# Substitutions in an antibody Fv designed against proteinase inhibitor I13

The target was proteinase inhibitor I13 from asterids.

Target sequence: MLHVLNAQSRMSSSGCKGKDSWPELVGAKGEAAATTIEKENPLVNAIVILEGTATTRDFRCDRVWVWVNHKGVVTRTPIIT

Starting Fv, numbered sequentially along each chain: VH: QVQLQESGPGLVKPSETLSLTCTVSGFSDDLDLFHWVRQAPGKGLEWLGVIIDDGDAYYNTPFTSRLTISVDTSKNQFSLKLSSVTAADTAVYYCARLTPGYRLHWGQGTLVTVSS VL: EIVLTQSPDFQSVTPKEKVTITCRASQSVSKNLHWYQQKPDQSPKLLIKHASELVSGIPSRFSGSGSGTDFTLTINSLEAEDAATYYCQQKSGARLTFGQGTKLEIK

The two are predicted to dock like this:
């Protein structure tokens, strides 16, 4: 019972392991947010990217886009995608 | 506070399988990463691969055909098997644990010599 | 896929001098660049994480800077005990890459 509950709390809705969403980081500085994301889920690479930049359309469990404005401030909830 | 200890044979014959075990002080509820890294004599550090406590493993590309990393949480161990070894696989082998907050803990290393 | 290239490969240095070691990544790693010290017959020791964050217990003469592709480790006033090999290392997802190392010797 206890093992099952802990295992489910580590599984995200995306089927990827660990935390998969960081709504609390909207408004933070992008580089600080990326560092926080990778500290909290060591399986992901958090990539700071300027709003409007084209990205691939694939899904990966090891990637988090950290969308920022021209001031380097996070504009969207970072998620595994 | 976390201690890792490598164990296994120090001498392995060519073409055989190198097998090492790392004993950790315990597995946590955190999402920890358990790495193997090696260092050939006089050379730099080479990352071999990583495993998490549920058994998912990721390998450095040159080793994908020869390397298996496994974990046994009931024994607080993770292990490395490297098949078809040659003299080029002679190295000090390190296990390492990366915990959230980028806290990295290394074992002491164990020399494995591949020789007839 | 990410290659880390350190400079120099080797440096002979005098105590009390300032030492600078560089690391260049083949593509941006943001702040995900870490520095290690390794003395003979010892495990690597983490000095700096996330480019510039000094690890607890590491002397303040060590510092790091950089972001993206160009990074620097600085030792301000070298001590004899700082003779060692230094590695930069990046993490991309679960994967690690190490630089080739920089060996420092005391003159």
């Amino acid at each position: 019972m206890l093992h099952v509950l802990n295992a489910q709390s580590r599984m995200s809705s995306s089927g990827c392991k660990g935390k998969d969403s960081w709504p609390e980081l909207v408004g933070a500085k992008g580089e600080a947010a990326a560092t926080t994301i990778e500290k909290e889920n060591p399986l992901v690479n958090a990539i700071v990217i300027l709003e409007g930049t084209a990205t691939t359309r694939d899904f990966r469990c090891d990637r988090v886009w950290v969308w920022v404005n021209h001031k380097g401030v996070v504009t969207r909830t970072p998620i595994i995608t | 506070q976390v201690q890792l200890q490598e164990s296994g044979p120090g001498l392995v014959k060519p073409s055989e399988t190198l097998s090492l075990t790392c004993t950790v002080s315990g597995f946590s509820d955190d999402l920890d990463l358990f790495h193997w890294v090696r260092q050939a004599p006089g050379k730099g550090l080479e990352w071999l691969g990583v495993i998490i406590d549920d058994g998912d493993a990721y390998y450095n590309t040159p080793f994908t055909s020869r390397l298996t990393i496994s974990v046994d949480t009931s024994k607080n161990q993770f292990s490395l098997k490297l098949s078809s070894v040659t003299a080029a696989d002679t190295a000090v082998y390190y296990c390492a644990r990366l915990t959230p907050g980028y806290r990295l803990h290394w074992g002491q290393g164990t020399l494995v010599t591949v020789s007839s | 896929e990410i290659v880390l290239t350190q400079s120099p490969d080797f440096q002979s240095v005098t105590p009390k001098e300032k030492v600078t070691i560089t690391c260049r990544a083949s593509q941006s790693v943001s702040k995900n660049l870490h520095w290690y010290q390794q003395k003979p017959d010892q495990s690597p020791k983490l000095l700096i994480k996330h480019a510039s964050e000094l690890v607890s217990g590491i002397p303040s003469r060590f510092s790091g800077s950089g972001s993206g592709t160009d990074f620097t480790l600085t030792i301000n006033s070298l001590e004899a005990e700082d003779a060692a090999t230094y590695y930069c290392q990046q993490k991309s997802g679960a994967r690690l890459t190490f630089g080739q190392g920089t060996k420092l010797e005391i003159k």

All structures and binding effects described here were predicted by computation, not measured in a laboratory.

## Heavy G101E

The heavy G101E variant was assessed, and the predicted effect was inconsequential. In the starting design, which served as the first reference, this CDR-H3 glycine formed a backbone-to-backbone hydrogen bond with target K39. Glutamate held no steady contact, while heavy F27 gained packing against target L2, and heavy T73 against target V4. These gains may have offset the loss. The reference stayed unchanged.

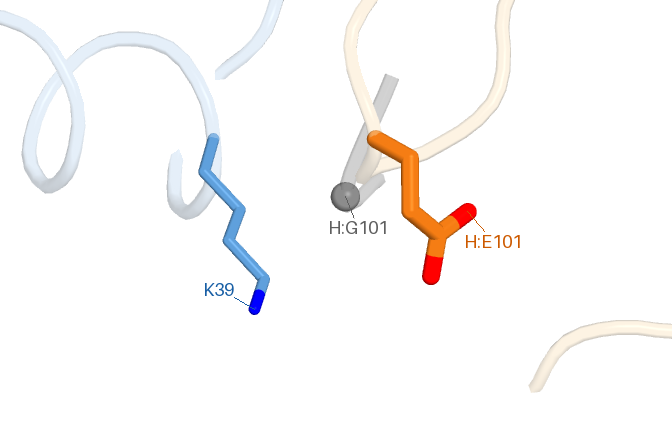
Heavy G101E beside target K39, with the old side chain in gray, the new one in orange and the target in blue. Each close-up shows one of several predicted models, with close polar atoms joined by dashes; the discussion ignores those that don't recur across predictions.

## Light K91V

The model suggested that light K91V left affinity far lower than before. The CDR-L3 lysine had rested against target loop residue P42 and hydrogen-bonded to its backbone. With valine, no reliable binding arrangement emerged, probably because a short, nonpolar side chain has neither lysine's reach nor its hydrogen-bond donor.

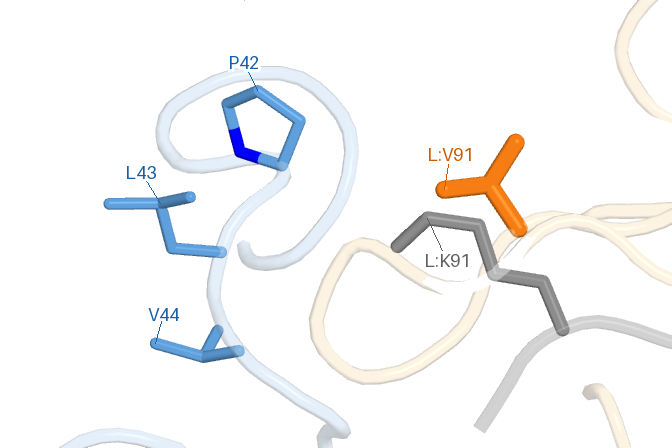
Light K91V with target P42, L43 and V44.

## Heavy G101Q and light S30G

If given heavy G101Q and light S30G, the binder was expected to bind less strongly. Heavy G101 had supplied the backbone bond to target K39, whereas light S30, in CDR-L1, only grazed target E31. The variant could not be placed with confidence, and the decline could not be assigned to either substitution.

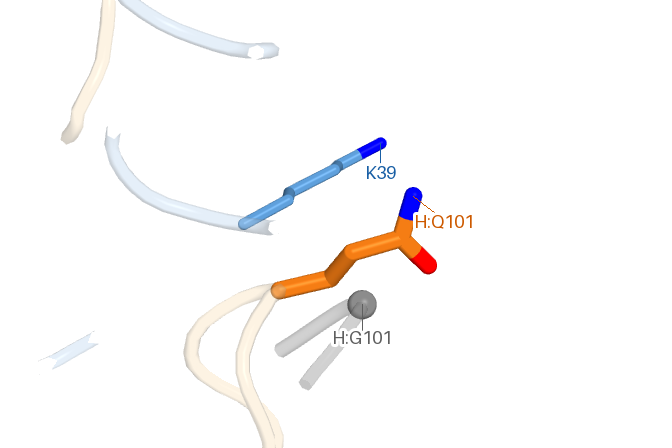
Heavy G101Q near target K39, overlaid on the reference pose.

## Heavy L31I

For heavy L31I, the computed verdict was no meaningful change. Leucine at this CDR-H1 position had packed against target P42 and L43, and isoleucine kept only P42. The binder shifted, bringing heavy F34 and T73 against target L2 and heavy D53 against target L5. Those contacts may have compensated, but the substitution was not kept.

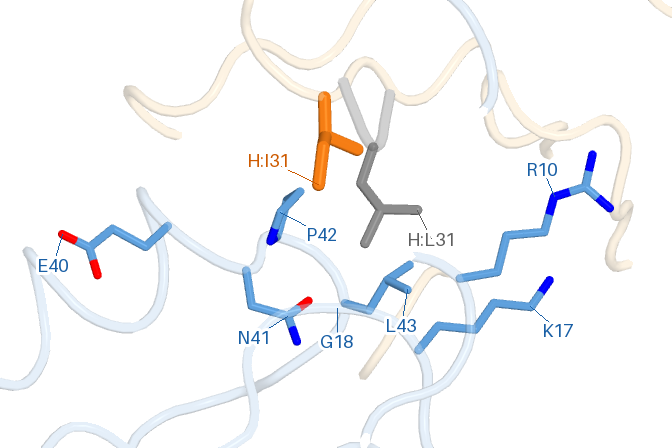
Heavy L31I among target residues including K17, P42 and L43.

## Heavy L33F

The model indicated that heavy L33F left affinity much lower. This CDR-H1 leucine also lay against target P42 and L43, and with phenylalanine the prediction gave no dependable complex. Both side chains are hydrophobic, so the likely difficulty was fitting a larger, rigid ring against the target loop.

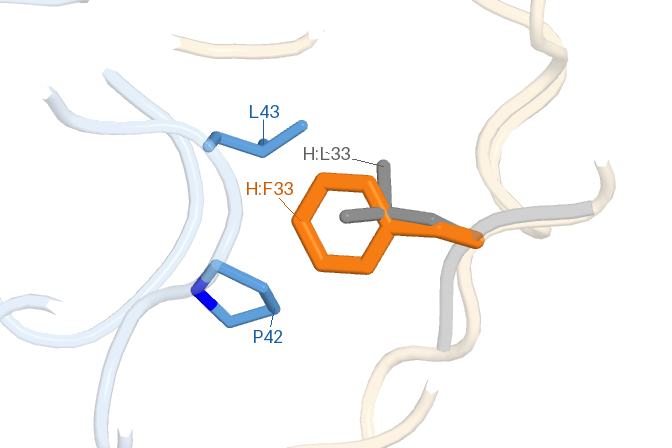
Heavy L33F superimposed on the reference pose, with target P42 and L43.

## Heavy D29F and heavy L31T

With heavy D29F and L31T, both in CDR-H1, the binder was predicted to bind less strongly. Heavy D29 had made no lasting contact, while heavy L31 had covered target P42 and L43. The new binding geometry was uncertain. A smaller, more polar threonine may have covered that patch poorly, but the added phenylalanine could also have been responsible.

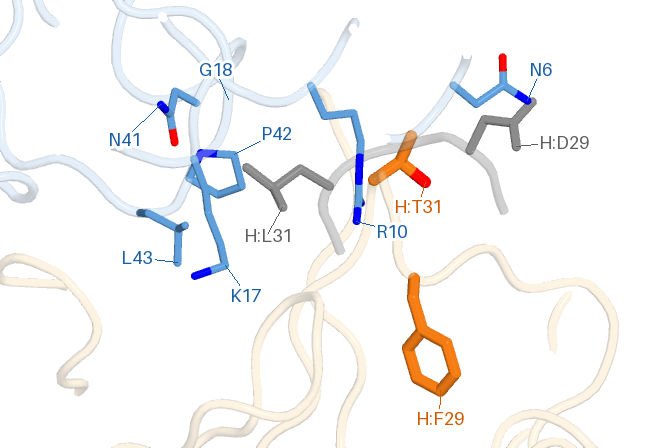
Heavy L31T and D29F laid onto the reference pose, with target residues including K17, P42 and L43.

## Light K91A

The light K91A variant was evaluated, and the predicted effect was strongly detrimental. Alanine's methyl group could not reproduce lysine's hydrogen bond to the target P42 backbone, and the binder had no well-defined position. Since alanine and valine both fared badly, the loss of lysine was a likelier explanation than any crowding by valine's branched shape.

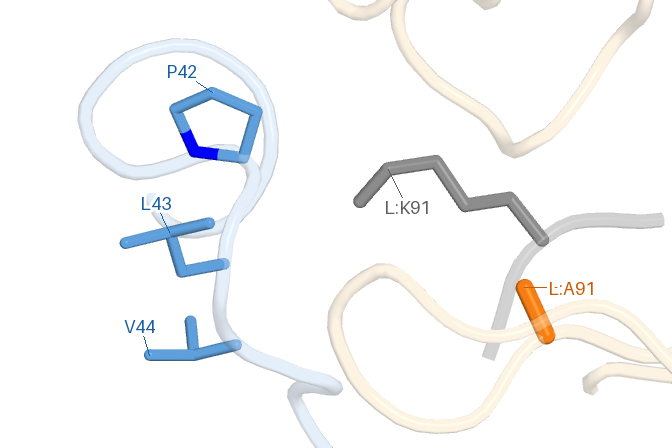
Light K91A beside target P42, L43 and V44.

## Heavy L33E

According to the model, heavy L33E left affinity far below that of the reference. No trustworthy complex remained once a carboxylate replaced the leucine facing target P42 and L43. Burying a charge against nonpolar residues is generally costly. Together with the phenylalanine result, this suggested that the position needed both hydrophobic character and a suitable size.

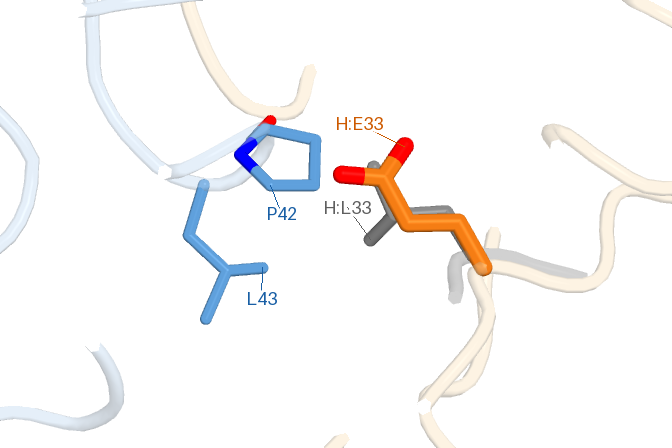
Heavy L33E overlaid on the reference pose, next to target P42 and L43.

## Heavy I52F and light K91V

If edited by heavy I52F and light K91V, the binder was expected to bind much less strongly. Heavy I52, in CDR-H2, had packed against target K17 and L43, and light K91 had engaged target P42. The variant's placement was unreliable. Light K91V had already caused a large decline alone, so the pair revealed little about phenylalanine at heavy 52.

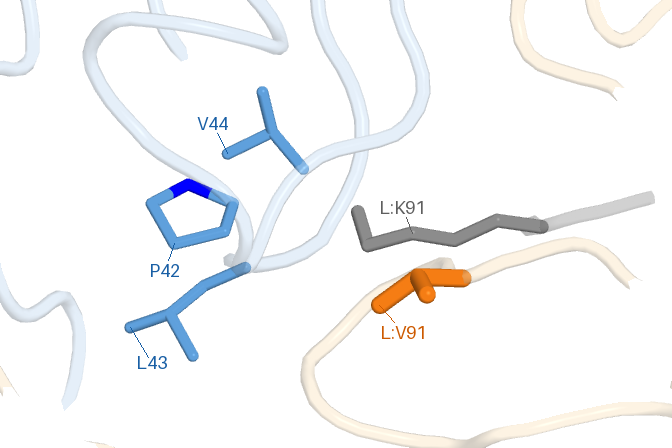
Light K91V shown with target P42, L43 and V44.

## Heavy D53N and light S92A

For heavy D53N with light S92A, the computed verdict was beneficial. Neither aspartate nor asparagine at heavy 53, in CDR-H2, made a steady target contact, and both serine and alanine at light 92, in CDR-L3, only brushed target N45. The pair removed a negative charge and a hydroxyl group, but the contacts did not explain the gain, and neither substitution could be credited alone. Both were carried forward in the new reference.

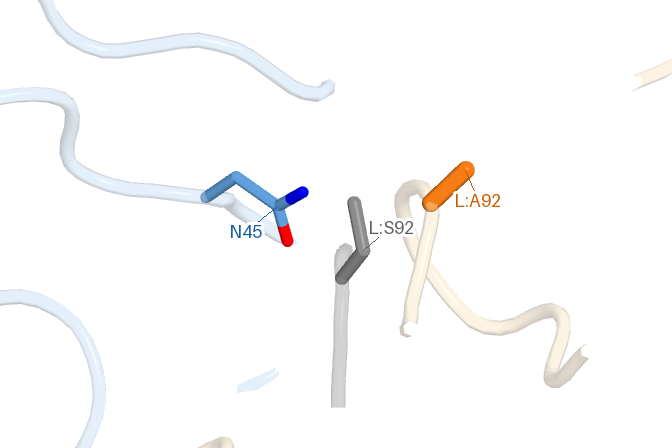
Light S92A beside target N45.

## Heavy I52D

The model suggested that heavy I52D left affinity about where it was. Isoleucine had packed against target K17 and L43. Aspartate lost L43 but stayed against K17 and formed a salt bridge with it, while heavy L31 exchanged its contact with target P42 for one with K17. The added charge pairing apparently did no more than balance the lost hydrophobic contact, and the reference kept isoleucine.

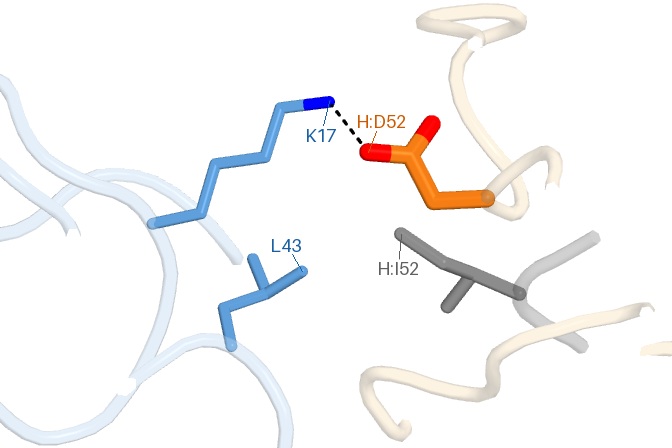
Heavy I52D with target K17 and L43.

## Heavy P100D

With heavy P100D, the binder was predicted to bind much more strongly. The CDR-H3 proline had made only glancing contact with E38 and K39 on the target helix. Aspartate merely skimmed K39, and elsewhere heavy L31 gained packing against target K17.

These small contact changes did not account for so large an effect. A negative charge near target K39 may have helped even without a salt bridge, or removing proline's ring may have relaxed the loop backbone. This variant became the reference.

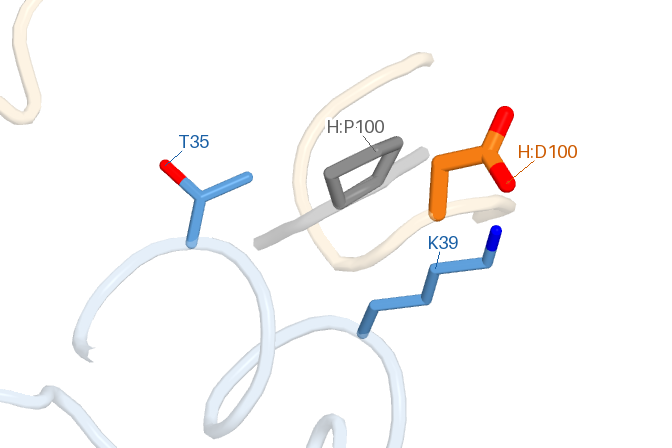
Heavy P100D near target T35 and K39.

## Heavy D54Y and light G93L

The variant combining heavy D54Y and light G93L was assessed, and the predicted effect was severely detrimental. Heavy D54, in CDR-H2, had formed a salt bridge with target K17, and the backbone of light G93, in CDR-L3, had hydrogen-bonded to target strand residue N45. No convincing arrangement was found afterward. Tyrosine removed a charge and leucine added bulk where there had been no side chain, so either could have done the damage.

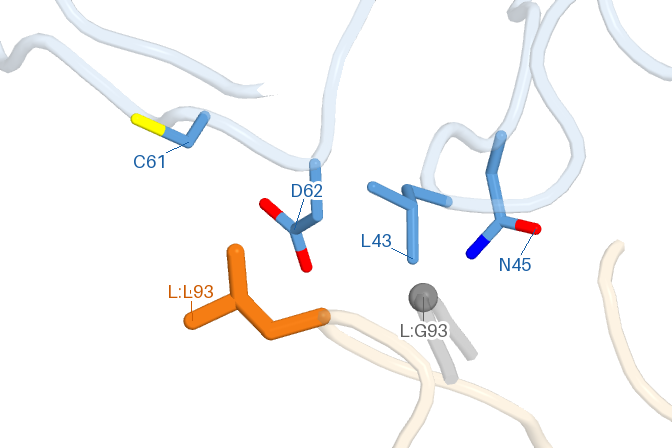
Light G93L with target L43, N45, C61 and D62.

## Heavy I52K and heavy D54L

The model indicated that heavy I52K and D54L left affinity far lower than before. Heavy I52 had lain against target K17 and L43, and heavy D54 had paired with the charge of K17. The variant's orientation was unresolved. Placing a positive charge near the target lysine while removing an acidic partner plausibly made CDR-H2 a poor match, although neither substitution was tested alone.

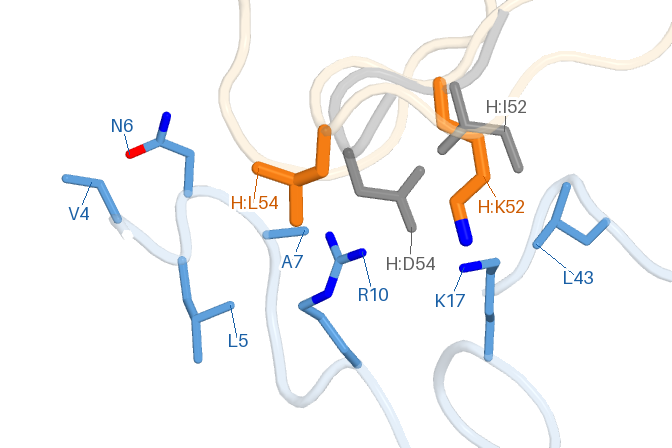
Heavy I52K and D54L superimposed on the reference pose, with target residues including R10, K17 and L43.

## Heavy G101N

If given heavy G101N, the binder was expected to bind far less strongly. In this reference, the glycine only lightly touched target E38 and K39. Asparagine hydrogen-bonded to the backbone of target E38 and packed against E38 and P42, but light K91 lost its hydrogen bond to the backbone of target V44.

The new contacts may therefore have come at the expense of a more valuable one. Glutamate had been tolerated here in the starting design, where it held no steady contact, so the cost seemed to depend on the side chain or the surrounding loop. Glycine was retained.

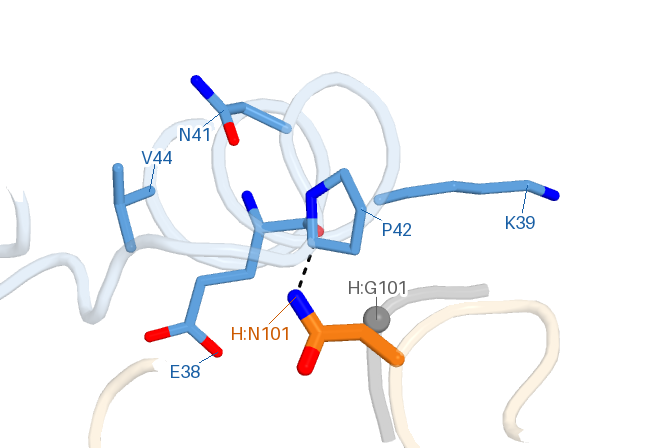
Heavy G101N among target E38, K39, N41, P42 and V44.

## Light N32F

For light N32F, the computed verdict was beneficial. The CDR-L1 asparagine had made a hydrogen bond to target E38, whereas phenylalanine packed across target A34, T35 and E38. These residues lie together on one face of the helix, and covering their nonpolar atoms with a broad ring probably outweighed the lost hydrogen bond. The substitution joined the reference.

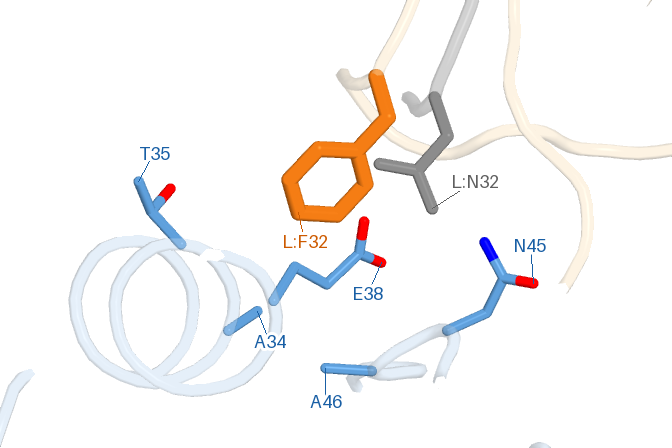
Light N32F with target A34, T35, E38, N45 and A46.

## Heavy L33F and heavy D100P

The model suggested that heavy L33F with D100P left affinity much lower. Heavy L33 had packed against target P42 and L43, and heavy D100 had sat just within reach of target K39. The variant yielded no credible complex. Both substitutions probably contributed, since L33F had been harmful alone and D100P reversed a large predicted gain. Neither was kept.

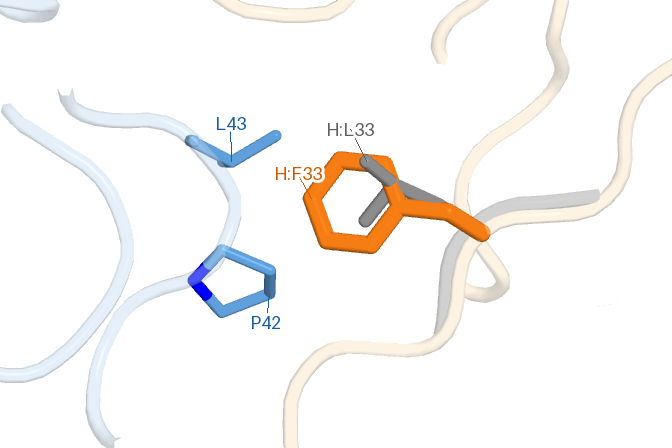
Heavy L33F laid onto the reference pose, beside target P42 and L43.

## The resulting design

The best design carried heavy D53N, heavy P100D, light N32F and light S92A. It ranked far above the start, and its interface was predicted with confidence.

Final Fv sequence: VH: QVQLQESGPGLVKPSETLSLTCTVSGFSDDLDLFHWVRQAPGKGLEWLGVIINDGDAYYNTPFTSRLTISVDTSKNQFSLKLSSVTAADTAVYYCARLTDGYRLHWGQGTLVTVSS VL: EIVLTQSPDFQSVTPKEKVTITCRASQSVSKFLHWYQQKPDQSPKLLIKHASELVSGIPSRFSGSGSGTDFTLTINSLEAEDAATYYCQQKAGARLTFGQGTKLEIK

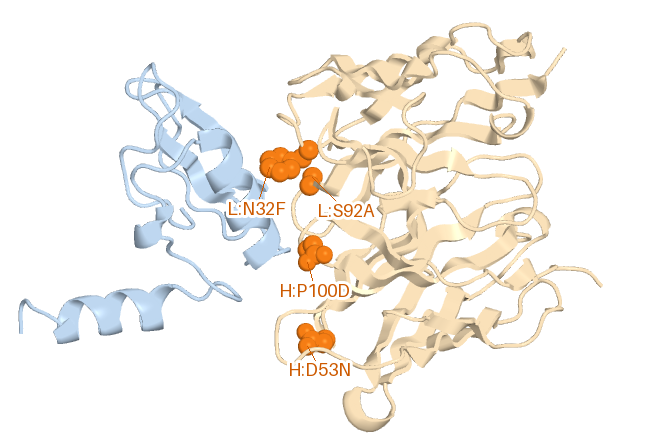
The whole final complex, with the target in pale blue, the binder in pale orange and the side chains that differ from the start as orange spheres.

## What the predictions favored

At the target loop around P42 and L43, the predictions favored medium-sized aliphatic side chains at heavy 31, 33 and 52. Heavy 31 tolerated isoleucine and heavy 52 tolerated aspartate, but heavy L33 accepted neither an aromatic ring nor a negative charge. Nearby, target K17 was matched by salt bridges from heavy D54 and D56.

Light 91 called for a long, positively charged hydrogen-bond donor. In the final model, this lysine formed a salt bridge with target E38 and bonded to the backbone of target P42 and V44, while its own backbone and that of light G93 bonded to target N45.

Along the target helix, the predictions preferred phenylalanine to asparagine at light 32 and aspartate to proline at heavy 100, with light K31 resting against target E31. Heavy N53 and light A92 were favored as a pair, for reasons the contacts left open.

The clearest things to avoid were short nonpolar residues at light 91, bulk or charge at heavy 33, and asparagine at heavy 101. Replacing heavy D54 also looked risky, although that evidence came only from paired substitutions.